Engineer: The target is a bacterial DUF1643 domain-containing protein.

Target sequence: MDNKMKSEAILSVDRKYRYVLTRTWDETLPNIMFVGLNPSTADETTDDPTIRRCINFAKSWGYGGLYMVNLFAYRSTNPNNIRIVDNPIGDNNDSYISHYAKLSDKVVACWGNRGSYQKRSKEVTNLLEEIYCFGQNKSGEPKHPLYLKKEISLIKYK

Starting minibinder sequence: QEEYYSIEFVEDEIGPEGMEYNQRDPEVRRLYQQIVEAVKRRAPMEEVEDLQAQREQAVAELLQ

Here is the predicted structure of the unmutated complex.
């Protein structure tokens, strides 16, 4: 039989922000949290390629679920709108990041070079204690998961 | 500090694994060429970022 995937998301009331995306496939195993740049096309029921990659990594490492949070919570139908809107972070975003980090066995930064926008990567790094990543770009920012080979291991970022 | 993109910044974001897709797929290659051209003519940053997102989506379709 197929494995059931529990799929949830926490959005702002006006649905302009997505604060947390949750995927759970084995409730007996711990959760892992990924921190991306900004929400893509995934929602309560739909996965995008990045979420699918993160699910497969989490499964291979022995986790039973993931949380996806972002440096900027603003949802956009137009890619890269984080430079255009007045508040791309979202008022509640830091609270959700901190809360779900405490529920997670590990926190993985994977926001890429654009995470430096508005010094946001530094701000979020300061909210969190222990952070892992797939690797660092030459810039020092953590690698985005889309292109990475499935055998990659986590390294300590902070 | 560079306020505008350089080609080196774009390539660092993509990384060596991501750059291999330029050889594997004509649409990915075409989008990469459009990114390079946009950066060289100093197009608005939003245009460069939109092209980068389009390239990312094209790679994602290959990974399905």
């Amino acid at each position: 039989m197929d494995n059931k995937m529990k799929s949830e998301a926490i959005l702002s009331v006006d649905r302009k922000y997505r604060y947390v995306l949750t995927r759970t496939w084995d409730e007996t195993l711990p959760n892992i949290m990924f921190v991306g740049l900004n929400p893509s096309t995934a929602d309560e029921t739909t996965d995008d390629p990045t979420i699918r990659r993160c699910i497969n990594f989490a499964k291979s490492w022995g986790y039973g679920g993931l949380y996806m949070v972002n440096l900027f919570a603003y949802r956009s139908t137009n890619p890269n709108n984080i430079r255009i809107v007045d508040n791309p972070i979202g008022d509640n975003n830091d609270s959700y990041i901190s809360h779900y980090a405490k529920l997670s066995d590990k926190v993985v930064a994977c926001w890429g070079n654009r995470g430096s926008y508005q010094k946001r990567s530094k701000e979020v790094t300061n909210l969190l204690e222990e952070i892992y990543c797939f690797g660092q770009n030459k810039s020092g920012e953590p690698k985005h998961p889309l292109y990475l080979k499935k055998e990659i291991s986590l390294i300590k970022y902070k | 500090q560079e306020e505008y993109y350089s080609i080196e910044f774009v390539e660092d974001e993509i990384g060596p694994e991501g750059m291999e897709y330029n050889q594997r797929d004509p649409e990915v290659r075409r989008l990469y060429q459009q990114i390079v051209e946009a950066v060289k003519r100093r197009a608005p940053m939003e245009e460069v970022e939109d092209l980068q997102a389009q390239r990312e989506q094209a790679v994602a379709e290959l990974l399905q």

Analyst: Every structure and binding effect here is a computed prediction; nothing is measured.

Engineer: Binder D12, in helix 1, hydrogen-bonds to target N113 and the backbone of K138 and S139, and rests against N137 and K138. Is D12A neutral for binding?

Analyst: No, it's predicted to be very detrimental. No reliable bound arrangement emerges, probably because alanine cannot make those side-chain hydrogen bonds.

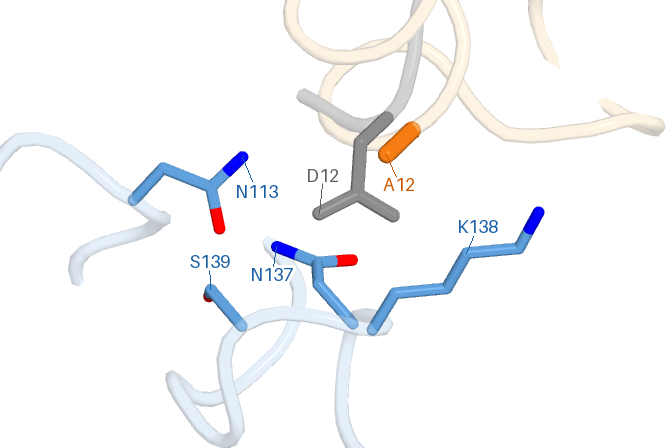
Binder D12A near target N113, N137, K138 and S139, with the old side chain gray, the new one orange and target residues blue. Dashes in these pictures mark polar contacts in a single prediction; the text goes by what most predictions agree on, which may be fewer bonds.

Engineer: Binder M45, in helix 4, only grazes target R83. Would M45L compromise the hold?

Analyst: Unlikely; the predicted hold tightens, making this the parent. Leucine packs against R83, binder Y5 gains a hydrogen bond to that arginine, and binder E46 engages target N80. A branched hydrophobe may seat R83 better.

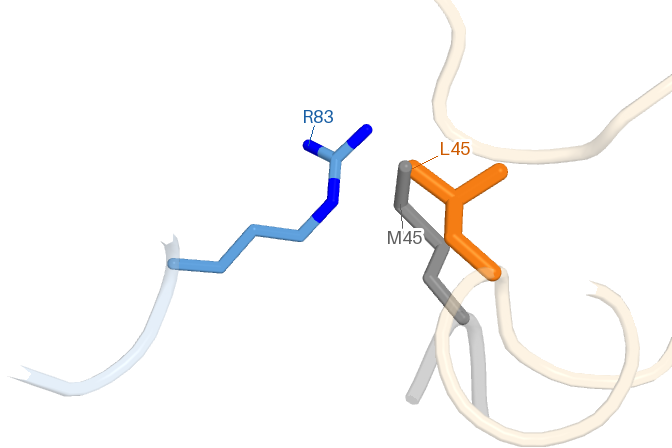
Binder M45L beside target R83.

Engineer: Nearby, binder E49 touches target N80 and R114 and forms a salt bridge with R83. Where does E49D stand against the parent?

Analyst: Ahead in predicted binding, so it carries forward. Aspartate bridges both R83 and R114, suggesting the shorter acid fits better between them. Binder F9 gains a backbone hydrogen bond to target N113, though binder E46 leaves N80.

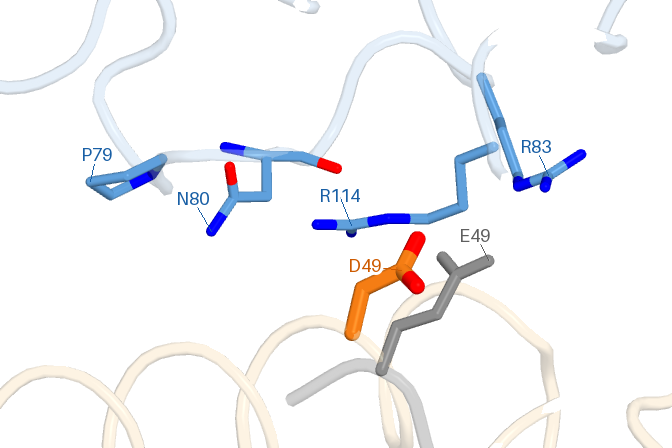
Binder E49D among target P79, N80, R83 and R114.

Engineer: Binder E13 lies against target G112 and N113, hydrogen-bonding to the latter's backbone. Binder E17 touches target Y147, and binder Q64 skims target R52. Are E13A, E17D and Q64N together neutral?

Analyst: No, they're predicted to be highly detrimental, leaving no dependable complex. Losing E13's hydrogen bond could matter, but the mutations can't be separated.

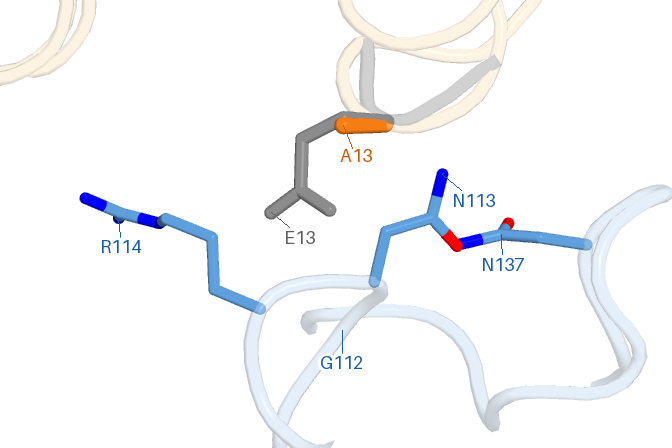
Binder E13A, overlaid on the parent's pose, near target G112, N113, R114 and N137.

Engineer: Would E17S alone, where helix 2 meets target Y147, loosen the hold?

Analyst: Yes, the model expects it to. Serine still touches Y147, and contacts shift elsewhere, with binder F9 losing its bond to target N113. They offer no clear explanation.

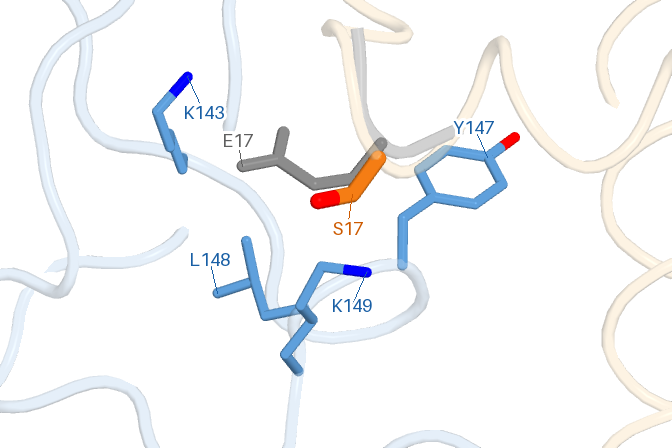
Binder E17S near target K143, Y147, L148 and K149.

Engineer: Binder V59, in helix 4, also leans on target Y147. How does V59I compare with the parent?

Analyst: It falls behind in predicted binding. Isoleucine keeps the contact, but binder R55 loses its hydrogen bond to Y147. The extra bulk may nudge the ring.

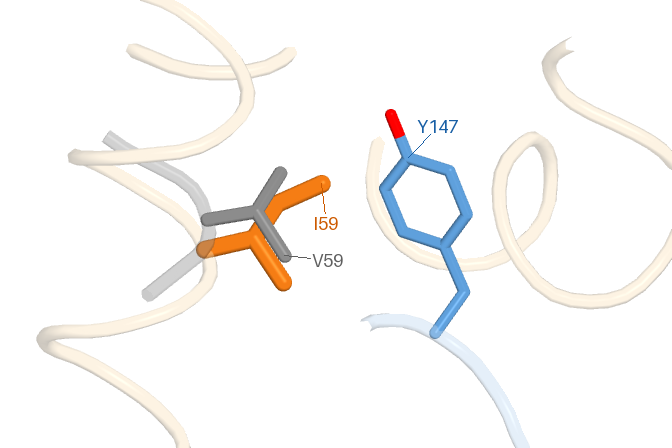
Binder V59I against target Y147.

Engineer: Binder D12 bonds to target N113 and the K138–S139 backbone. Is D12Y a neutral change?

Analyst: No, predicted binding suffers badly, with no trustworthy placement of the binder. A large ring presumably cannot replace a compact carboxylate against this loop.

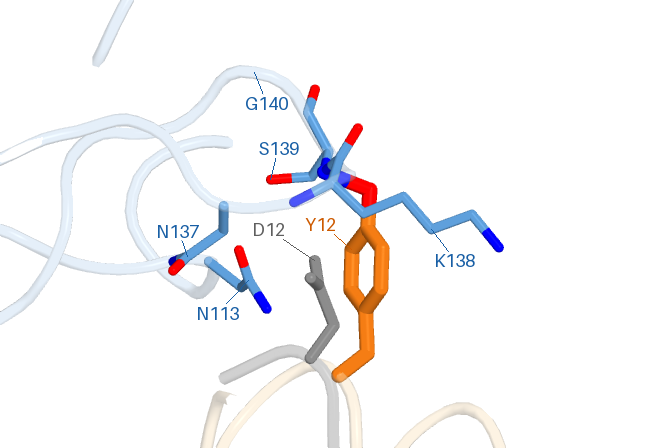
Binder D12Y near target N113, N137, K138, S139 and G140.

Engineer: Binder R55, in helix 4, hydrogen-bonds to target Y147. Would R55K compromise the hold?

Analyst: Yes, a weaker hold is predicted. Lysine keeps the bond, so the contacts don't explain it. Perhaps a flat side chain suits the ring better.

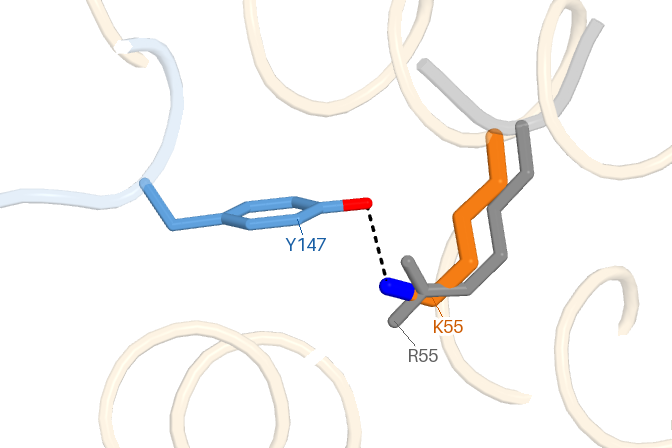
Binder R55K beside target Y147.

Engineer: Binder D49 pairs with target R83 and R114. Where does D49L stand?

Analyst: Behind the parent, by prediction. Leucine packs against target N80 and R83 but forfeits the salt bridges. Binder E13 picks up R114, apparently without compensating, so this spot seems to prefer negative charge.

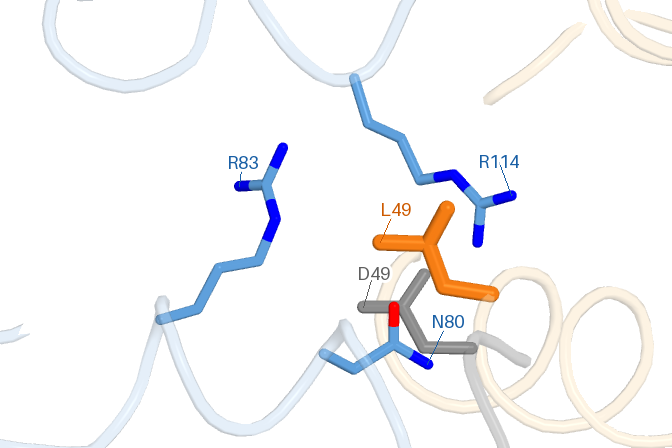
Binder D49L among target N80, R83 and R114.

Engineer: In helix 4, binder E46 brushes target N81 and I84, binder A53 brushes N80, and binder R55 bonds to Y147. Are E46L, A53N and R55Y together neutral?

Analyst: No, they're predicted to be beneficial, and all enter the parent. L46 nestles against target N81, R83 and I84, N53 hydrogen-bonds to N80's backbone, and Y55 packs against Y147. Binder Q52 now bonds to Y147, and binder Y21 to its backbone. Fuller coverage of both patches plausibly helps, though no single mutation can take credit.

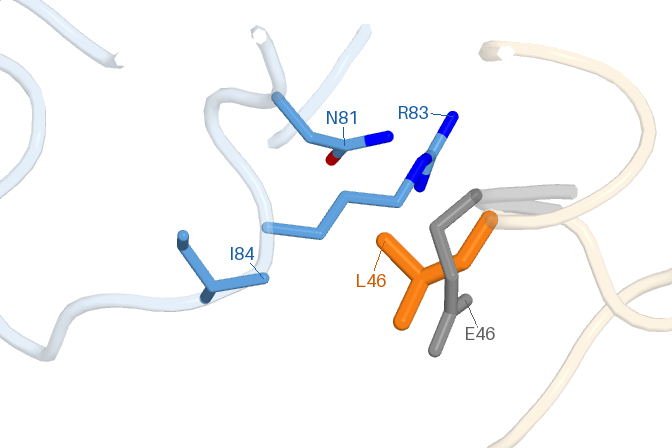
Binder E46L beside target N81, R83 and I84.

Engineer: In this parent, binder V59 touches target L146 and Y147. Would V59I weaken the hold here?

Analyst: Yes, the predicted hold weakens again. Isoleucine keeps Y147 but loses L146, and binder Y21 loses its bond to Y147's backbone. Both variants suggest there is little spare room.

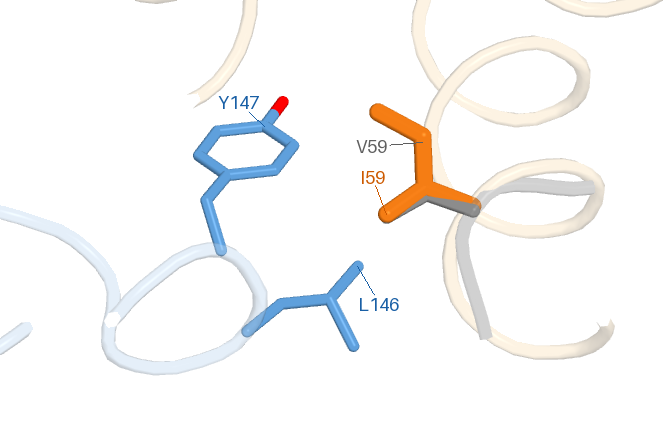
Binder V59I near target L146 and Y147.

Engineer: Binder L45 rests against target R83. Where does L45V stand?

Analyst: Ahead in predicted binding, so it becomes the parent. Valine still meets R83, and no new contact explains the gain. From methionine to leucine to valine, a more compact hydrophobe seems to fit better.

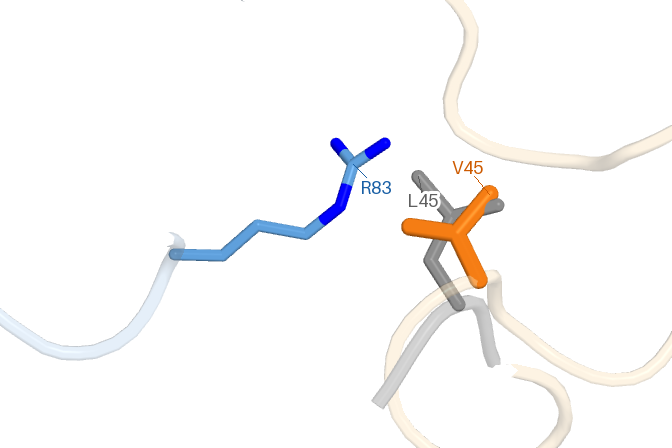
Binder L45V beside target R83.

Engineer: Binder D12 still bonds to target N113 and the K138–S139 backbone. Is D12E neutral?

Analyst: No, it's predicted to be detrimental. Glutamate retains the N113 bond but loses those to the backbone, and binder E20 loses a salt bridge to target K149. Aspartate's length evidently matters alongside its charge.

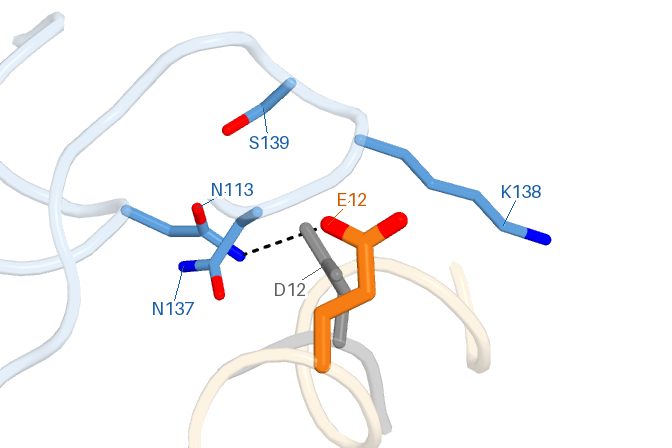
Binder D12E near target N113, N137, K138 and S139.

Engineer: Binder Y5, in the N-terminal loop, hydrogen-bonds to target R83. Would Y5F compromise the hold?

Analyst: Yes, severely, in the prediction. Without the hydroxyl, the ring hardly reaches R83, and binder E17, E20 and Y21 lose contacts with target Y147 and K149. That bond may help orient the whole binder.

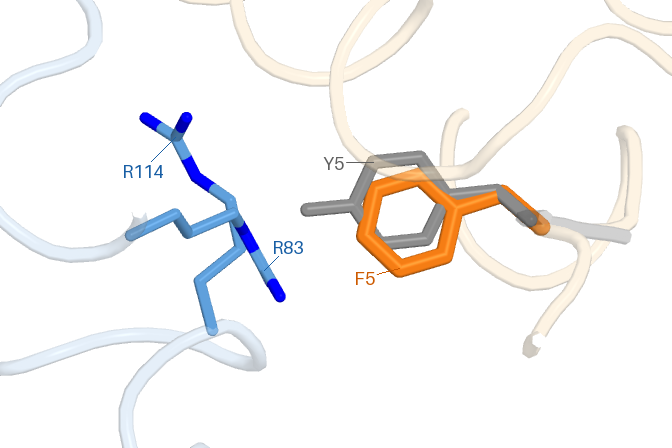
Binder Y5F near target R83 and R114.

Engineer: Binder I14, in helix 1, makes only glancing contact with target Y147. How does I14W compare?

Analyst: Far behind the parent in predicted binding. Tryptophan gains no real grip on Y147, while binder E13, E20 and L46 lose contacts with target N113, K149 and N81, respectively. Its bulk may disturb the binder's own packing.

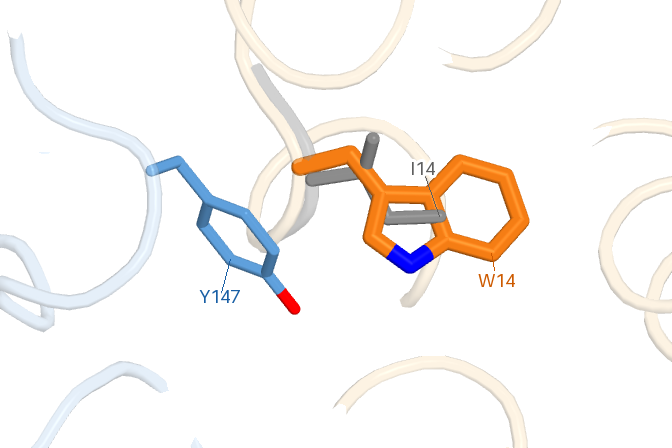
Binder I14W near target Y147.

Engineer: Binder E13 contacts target G112 and N113, binder E17 touches Y147, and binder L63 skims R53 and L146. Are E13D, E17D and L63F together neutral?

Analyst: No, the predicted loss is large. D13 keeps N113 but leaves G112, D17 moves to target K149, and F63 packs against target R53. Binder Y21 and Q52 lose their bonds to Y147, and binder D49 its bond to target N81. The shorter acids or the larger ring may shift the fit, but blame can't be assigned.

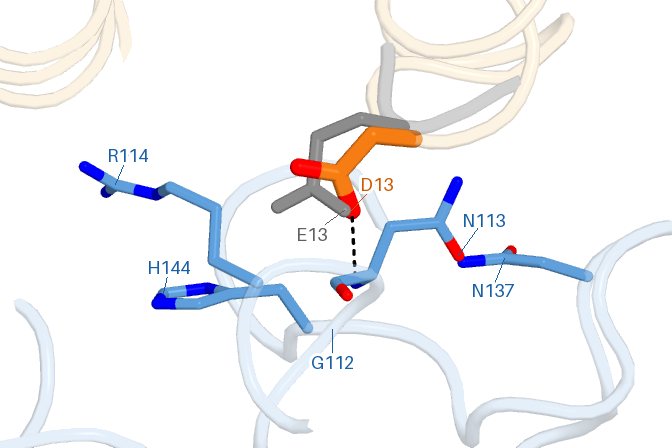
Binder E13D near target G112, N113, R114, N137 and H144.

Engineer: Which design is best overall?

Analyst: The one carrying M45V, E46L, E49D, A53N and R55Y. It is predicted to bind far better than the start, with a confidently modelled interface.

Final sequence: QEEYYSIEFVEDEIGPEGMEYNQRDPEVRRLYQQIVEAVKRRAPVLEVDDLQNQYEQAVAELLQ

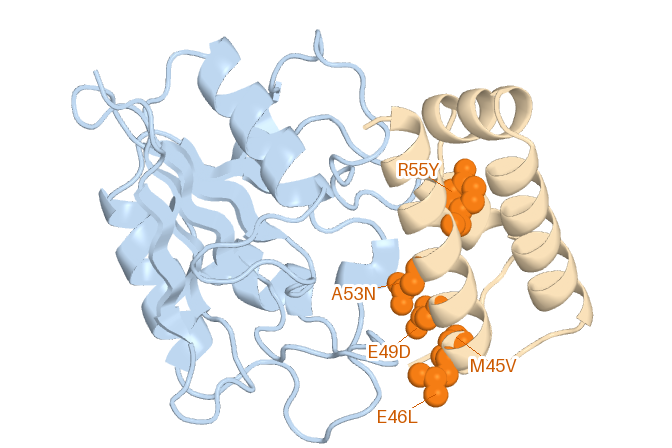
The final complex, with the target pale blue, the binder pale orange and side chains that differ from the start as orange spheres.

Engineer: What does this target want from a binder?

Analyst: The predictions favor aspartate at binder position 12, bonding to target N113 and the K138–S139 backbone. Around target R83, they favor tyrosine's hydroxyl at 5, a compact hydrophobe at 45, and a short acid at 49 that also reaches R114. Around target Y147, they favor glutamate at 17 and valine at 59. Leucine at 46, asparagine at 53 and tyrosine at 55 are supported only as a group. Binder E13, Y21 and Q52 also contribute modelled hydrogen bonds, though none is tested alone.

The predictions argue against replacing D12, removing Y5's hydroxyl, neutralizing position 49, adding bulk at 14 or 59, or putting lysine at 55. Shortening E13 and E17 together also looks risky, although both such variants carry another mutation.